# Shaping a nanobody against an anti-sigma factor antagonist

A methionine near the end of a helix, with its flexible, nonpolar side chain, was the most distinctive residue of this site. It belonged to the target, an anti-sigma factor antagonist from Actinomycetes.

Target sequence: MQHDNGLTVSLQPHTSGPHLLVVAGDLDHHTTPRLRAALEEVKFGPDADLVIDLSGLTFCDSTGIATLVAAHQRAADAGAALFLAGLDADIARVFQIMGLDQLLSFYDSPEEAVRALSE

Starting nanobody: QWQLVESGGGLVQAGGSLRLSCTASGFDFSDDFMGWYRQTAGNEREWVALIILDVFDFYADSVKGRFTISRDNAKNTVYLQMNSLKPEDTAVYYCTAVGADVERGRFTFYWGQGTPVTVSS

Modelled complex:
């Protein structure tokens, strides 16, 4: 069985509240096209926020980070929130060193991120 | 062998402007993250600005609207234009670059030696 380059991306069925995108594996220049494709199916708007569940993310390079930043900018331009949830502590430390913790919203779990958007 | 060399620091009066430069050699950083940090005596380094893939530029709230980061990939140089300087901007300014360590799958931070900026009131 061929390894699917190490990334799975699943946009959950949407009924109400924020969209939920589940991302697992390695996010790098080989795998970012899969994430970008899923993100293009999200219609951001003032009532269409997004939570990205990164609890399964095992690796992220600069191309992967740029893809997440681009999604955040697209959400903000549309008046939507984009929250990141469940990021591994080692990867989160890299984001903090880069100053991305001042630009992006991080939560320990997708449940906490969804709760924050309900306030 | 890589190297980041900052320049352009100095003494300037409040309200003035400075332009910092950081030239990278030994590596091509055109597709990497580059940024600026600063450090005042007795404090940890503080993030100032970040530029990603020449497309996105971000700033700490304390400098937003006054500082502009840009890069010239032909010269492997990143710039920080600092306008409307305040005494609180006095610090040693460090250029940084972030590259992925492909062999270990982790980011590696590269730092310059720093260029001092003093803003007098």
């Amino acid at each position: 069985m061929q390894h699917d380059n190490g990334l799975t991306v699943s946009l959950q069925p949407h009924t109400s509240g924020p969209h939920l995108l589940v991302v697992a594996g390695d996010l790098d220049h080989h795998t970012t096209p899969r994430l970008r494709a899923a993100l293009e199916e999200v219609k951001f708007g003032p009532d269409a926020d997004l939570v990205i569940d990164l609890s399964g993310l095992t690796f992220c390079d600069s191309t992967g980070i740029a893809t997440l930043v681009a999604a955040h900018q697209r959400a903000a331009d549309a008046g939507a929130a984009l929250f990141l949830a469940g990021l591994d502590a080692d990867i989160a430390r890299v984001f903090q060193i880069m100053g991305l913790d001042q630009l992006l919203s991080f939560y320990d779990s997708p449940e906490e991120a969804v709760r924050a958007l309900s306030e | 062998q890589w190297q980041l060399v900052e320049s352009g620091g100095g003494l300037v009066q409040a309200g003035g402007s400075l332009r910092l430069s950081c030239t990278a050699s030994g590596f091509d950083f055109s597709d990497d993250f580059m940024g600026w940090y600063r450090q005042t005596a007795g404090n940890e380094r503080e993030w100032v600005a970040l530029i990603i893939l020449d497309v996105f530029d971000f700033y700490a709230d304390s400098v937003k609207g006054r500082f502009t980061i840009s890069r010239d990939n032909a010269k492997n140089t990143v710039y920080l234009q600092m306008n409307s300087l305040k005494p609180e901007d006095t610090a040693v300014y460090y250029c940084t670059a972030v590259g992925a360590d492909v062999e270990r799958g982790r980011f590696t931070f590269y730092w310059g030696q720093g260029t001092p900026v003093t803003v007098s009131s």

All structures and outcomes here were computed, and none was measured experimentally. Each mutant was made from, and compared with, the best design so far, called the working design. Numbering ran sequentially along each chain rather than by an antibody scheme, and CDR1 to CDR3 denote the nanobody's variable loops.

## 1. Positions 33 and 56

With arginine in place of Phe33 in CDR1 and aspartate in place of Phe56 in CDR2, the nanobody was predicted to bind worse. Neither it nor the start could be placed reliably on the target, so no contacts explained the cost of trading aromatic rings for charges.

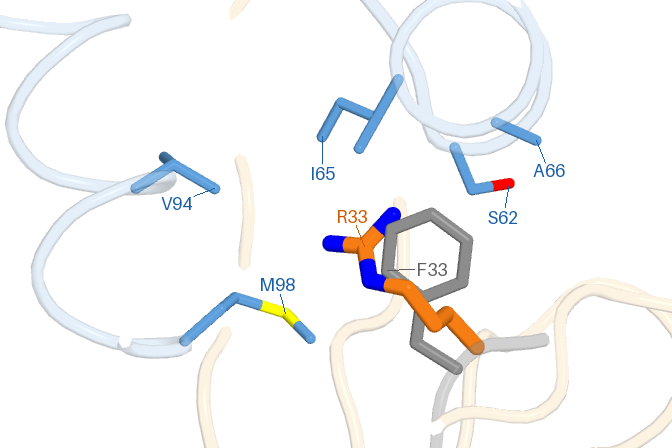
Arginine in place of Phe33 near target Ile65 and Met98, with the old side chain gray, the new one orange and target residues blue. The close-ups each come from a single predicted structure, whose polar contacts are dashed; the text counts only contacts that most of the models share.

## 2. Position 52

Methionine in place of Ile52 in CDR2 left predicted binding about the same and was not kept. The longer side chain lay against target Ile65, Ala66 and Val69, a nonpolar helical patch. The isoleucine's placement was too uncertain for comparison.

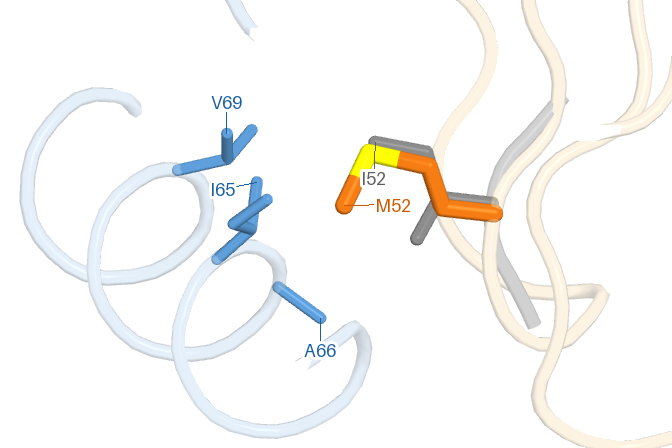
Methionine in place of Ile52, with target Ile65, Ala66 and Val69.

## 3. Position 105

Leucine in place of Gly105 in CDR3 had a negative predicted effect. It added hydrophobic bulk where glycine had allowed backbone freedom, but without a dependable pose the cause remained open.

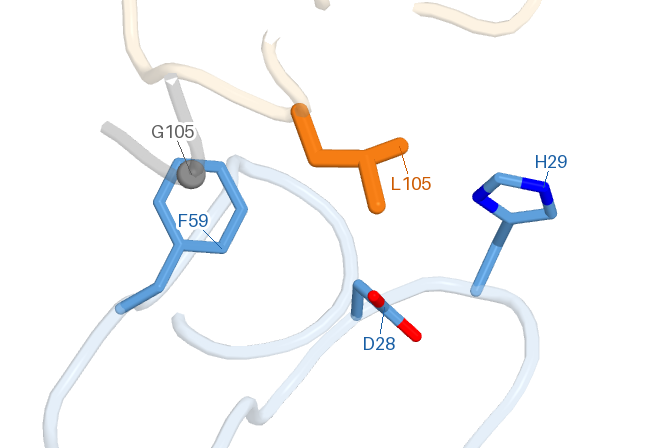
Leucine in place of Gly105, with the old binder overlaid on the new pose near target Asp28, His29 and Phe59.

## 4. Positions 33 and 109

A mutant with tyrosine in place of Phe33 and arginine in place of Phe109, in CDR3, scored below the working design. Both replacements added polarity, but the modelled complex was too uncertain to blame either.

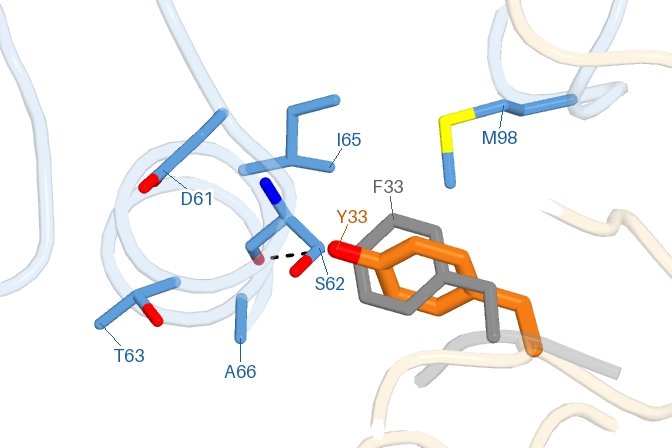
Tyrosine in place of Phe33, with target Asp61, Ser62, Ile65 and Met98.

## 5. Positions 33 and 52

Valine in place of Phe33, together with tyrosine in place of Ile52, was expected to reduce affinity. CDR1 lost a ring and CDR2 gained one, again with no trustworthy contacts to interpret.

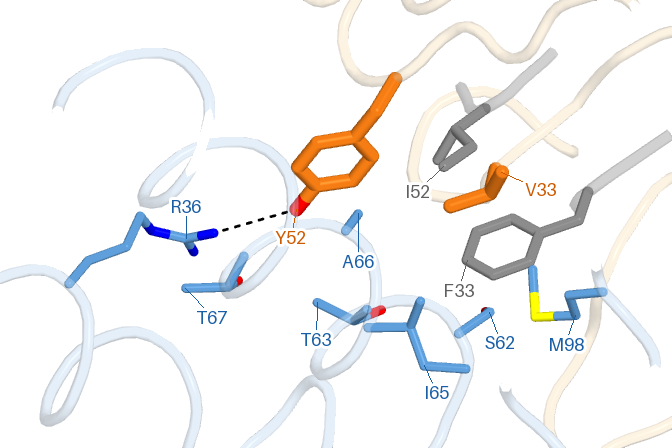
Valine in place of Phe33 and tyrosine in place of Ile52, with target Ser62, Ile65, Ala66 and Met98.

## 6. Positions 50 and 58

Isoleucine in place of Leu50 and glutamine in place of Phe58, both in CDR2, had a roughly neutral predicted effect. One moved a side-chain branch and the other exchanged a ring for an amide. The pose stayed unresolved, and the start remained the working design.

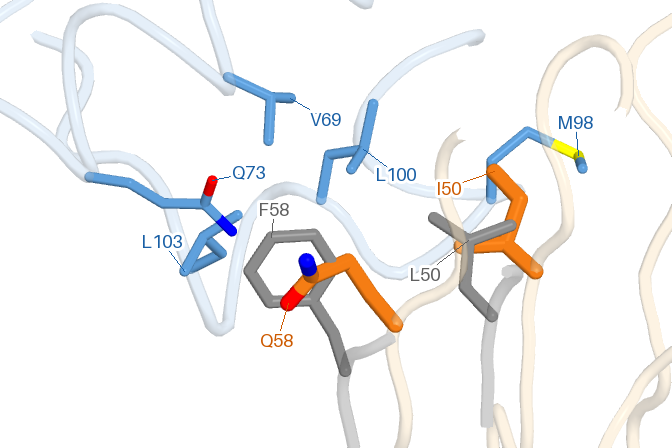
Isoleucine in place of Leu50 and glutamine in place of Phe58, with target Val69, Met98, Leu100 and Leu103.

## 7. Positions 32 and 105

With asparagine in place of Asp32 in CDR1 and lysine in place of Gly105, the mutant was predicted to bind far better and became the working design.

An interface could now be read. Lys105 rested against target Phe59 and formed a salt bridge with target Asp26. Lysine plausibly suited this spot because its hydrocarbon stem could lie on a ring while its charged tip reached an acid. Asn32 made no consistent contact, although removing a negative charge may have helped near the target's acidic loops. The two contributions could not be separated.

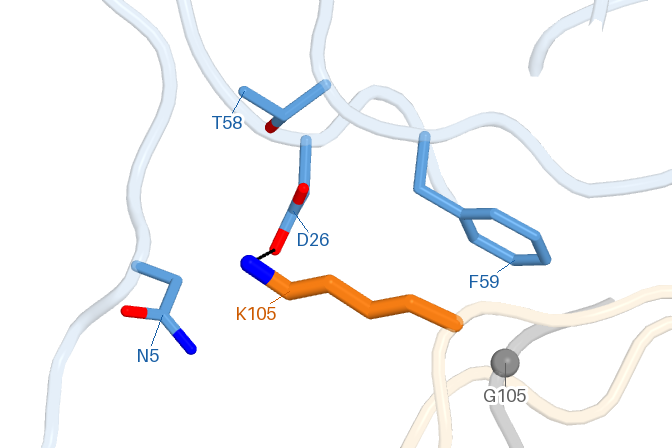
Lysine in place of Gly105, with target Asp26 and Phe59.

## 8. Positions 52 and 58

Methionine in place of Ile52, combined with isoleucine in place of Phe58, scored about level with the working design and was set aside.

Ile52 had only grazed the target, whereas Met52 packed against its Ser62 and Ala66. Ile58 kept the phenylalanine's contact with target Leu103 but exchanged Val69 for Leu100. Elsewhere, gains included a hydrogen bond from binder Asp31 to target Ser62, while binder Phe56 lost target Ala70. The contacts seemed rearranged without net benefit.

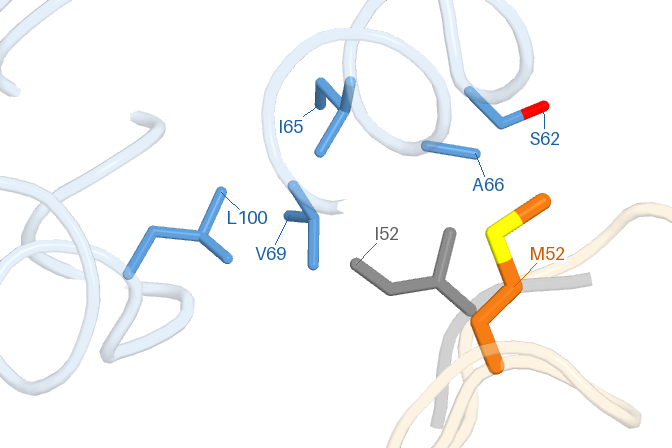
Methionine in place of Ile52, with target Ser62, Ile65, Ala66, Val69 and Leu100.

## 9. Position 50

Phenylalanine in place of Leu50 was expected to enhance affinity and was carried forward.

Leucine had touched target Met98 and Leu100, while the ring engaged only Met98. Around it, binder Ile52 also reached Met98, and binder Phe58 picked up Leu100. Aromatic rings pack favorably against methionine sulfur, which, along with the neighbors' closer fit, probably explained the gain.

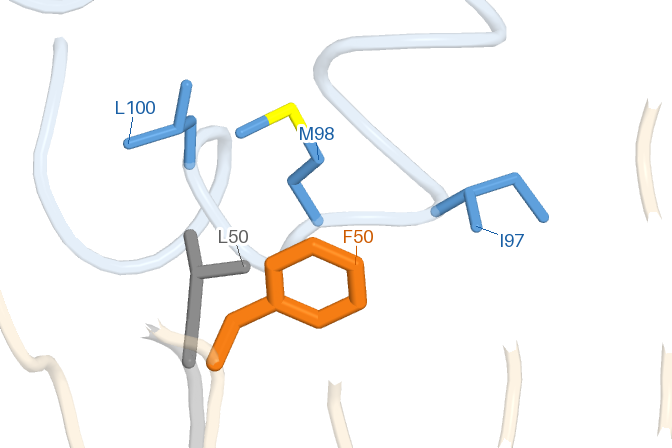
Phenylalanine in place of Leu50, with target Ile97, Met98 and Leu100.

## 10. Positions 33 and 52

For isoleucine in place of Phe33 with glutamate in place of Ile52, the predicted effect was strongly negative.

Ile33 retained target Ser62, Ile65 and Met98 but lost Asp61. Glu52 stayed on target Ala66 and lost Met98, and the binder's framework Trp47 gave up its hydrogen bond to the Met98 backbone. A carboxylate against a nonpolar surface sheds water with little compensation, a likely penalty here, though losing the ring may also have mattered.

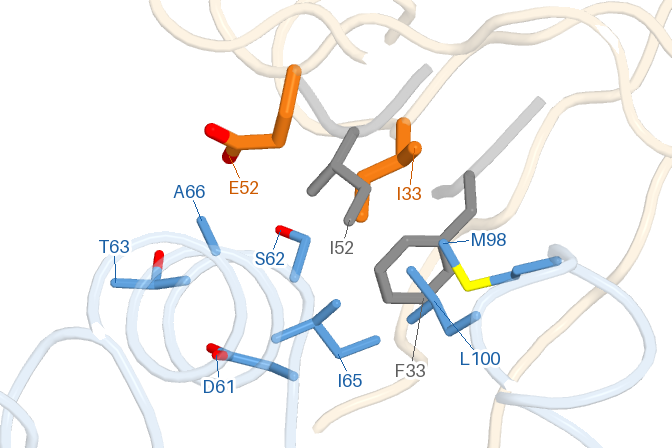
Isoleucine in place of Phe33 and glutamate in place of Ile52, with target Asp61, Ile65, Ala66 and Met98.

## 11. Positions 52 and 106

The mutant carrying tyrosine in place of both Ile52 and the CDR3 residue Arg106 was predicted to bind worse.

Tyr52 kept target Ala66, added Ser62 and hydrogen-bonded to Thr63, but left Met98. Binder Phe56 lost target Ala70, although other residues gained packing. Either side chain at binder position 106 merely brushed target Phe59. The contacts offered no clear cause, but a new hydrogen bond evidently did not guarantee improvement.

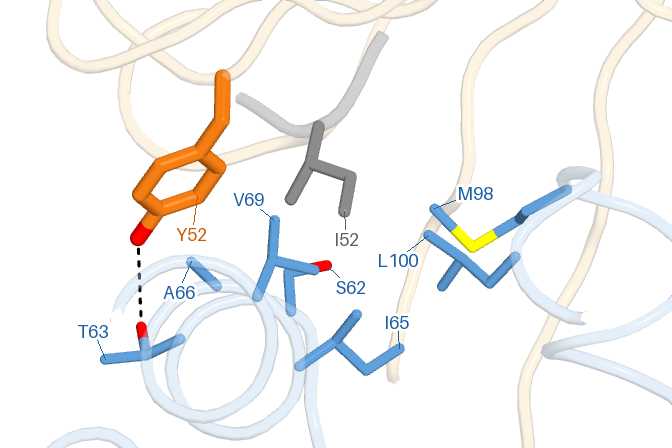
Tyrosine in place of Ile52, with target Ser62, Thr63, Ala66 and Met98.

## 12. Positions 102 and 109

Histidine in place of Val102 and glutamate in place of Phe109, both in CDR3, had a positive predicted effect and entered the working design.

Valine had touched only target Phe59; histidine kept that contact and hydrogen-bonded to target Asp61. Phe109 had lain against target Arg93, Val94 and Ile97; glutamate gave up Val94, kept Ile97 and formed a salt bridge with Arg93. Each replacement gave a charged target residue a polar partner, so either or both could have helped.

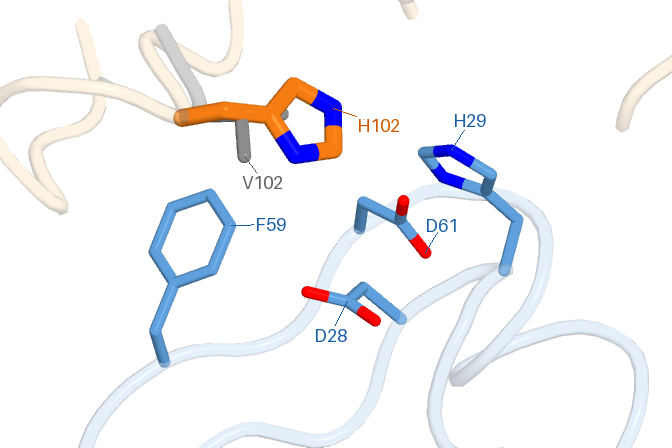
Histidine in place of Val102, with target Phe59 and Asp61.

## 13. Positions 98 and 107

With tryptophan in place of Val98 and isoleucine in place of Phe107, both in CDR3, the nanobody scored far below the working design.

Valine had contacted target Val94 and Ile97, but tryptophan held only Ile97. Ile107 kept target Val94 while losing Phe59 and Cys60. The binder's framework Tyr37 also lost its hydrogen bond to the backbone of target Gln96, and binder Glu109 slipped off Ile97. Enlarging one side chain while shrinking the other apparently spoiled a close fit.

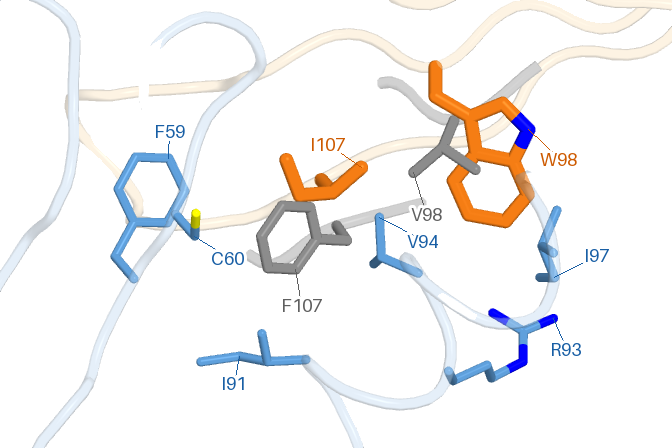
Tryptophan in place of Val98 and isoleucine in place of Phe107, with target Phe59, Cys60, Val94 and Ile97.

## 14. Position 50

Leucine in place of Phe50, a return to the starting residue, was expected to reduce affinity. Leucine touched target Leu100 as well as Met98, whereas phenylalanine touched only Met98. This reversal supported the inference from mutant 9 that the quality of packing on the methionine mattered more than reaching extra neighbors.

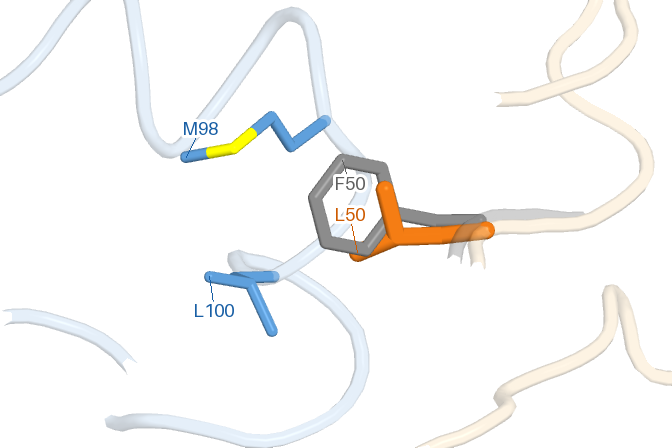
Leucine in place of Phe50, with target Met98 and Leu100.

## 15. Positions 100 and 105

Tryptophan in place of Ala100 and arginine in place of Lys105 gave a CDR3 mutant predicted to bind worse.

Tryptophan, like alanine, touched only target Phe59. Arginine held no stable contact, so the lysine's salt bridge to target Asp26 and its packing on Phe59 vanished. Binder His102 also lost its hold on target Phe59 and Asp61. The bulky indole may have displaced the loop, or arginine may have fitted poorly; conserving the charge was not enough.

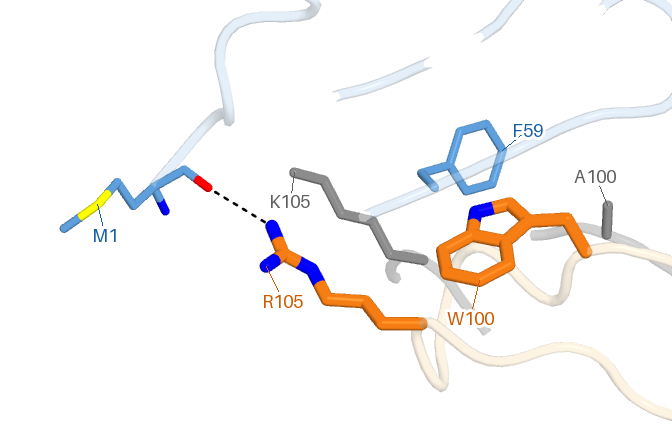
Tryptophan in place of Ala100 and arginine in place of Lys105, with the old binder overlaid on the new pose near target Met1 and Phe59.

## 16. Positions 56 and 102

Methionine in place of Phe56 with tyrosine in place of His102 left expected affinity essentially unchanged, and neither was adopted.

Met56 kept target Ala66 and Val69 but lost Ala70 and Gln73, while binder Ile52 shifted from target Ala66 to Ser62. Tyr102 preserved the histidine's contacts, including the hydrogen bond to target Asp61, and added target His29. Both replacements may have been tolerated, or a gain may have offset a loss.

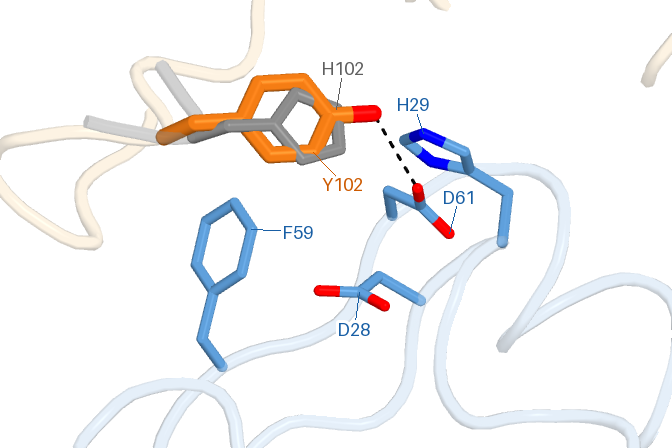
Tyrosine in place of His102, with target His29, Phe59 and Asp61.

## What the target wanted from a binder

The best design was mutant 12, which differed from the start by Asn32, Phe50, His102, Lys105 and Glu109. It was predicted to bind far better than the start, with moderate confidence in its modelled interface.

Final sequence: QWQLVESGGGLVQAGGSLRLSCTASGFDFSDNFMGWYRQTAGNEREWVAFIILDVFDFYADSVKGRFTISRDNAKNTVYLQMNSLKPEDTAVYYCTAVGADHERKRFTEYWGQGTPVTVSS

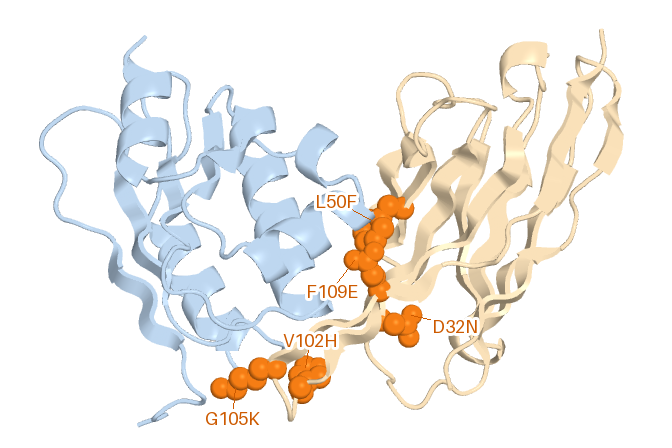
The final complex, with the target pale blue, the binder pale orange and side chains that differ from the start as orange spheres.

The predictions favored an aromatic enclosure for target Met98, supplied by binder Phe33, Trp47 and Phe50. The preference for phenylalanine over leucine at position 50 was the best supported, having been tested alone in both directions. Nonpolar Ile52, Phe56 and Phe58 covered the target helix bearing Ala66 and Val69. The binder's compact Val98 and aromatic Phe107 met target Val94, and framework Tyr37 and Trp47 hydrogen-bonded to the target backbone.

Around this hydrophobic center, the predictions favored matched polar partners: lysine at binder position 105 for target Asp26, a hydrogen-bonding ring at 102 for Asp61, and glutamate at 109 for Arg93.

They disfavored mutants that put charges at binder positions 33, 52 or 56, removed the ring at 33 or 107, or introduced tryptophan at 98 or 100. These warnings, like the polar preferences, came from paired replacements, so they applied most firmly to the combinations tested.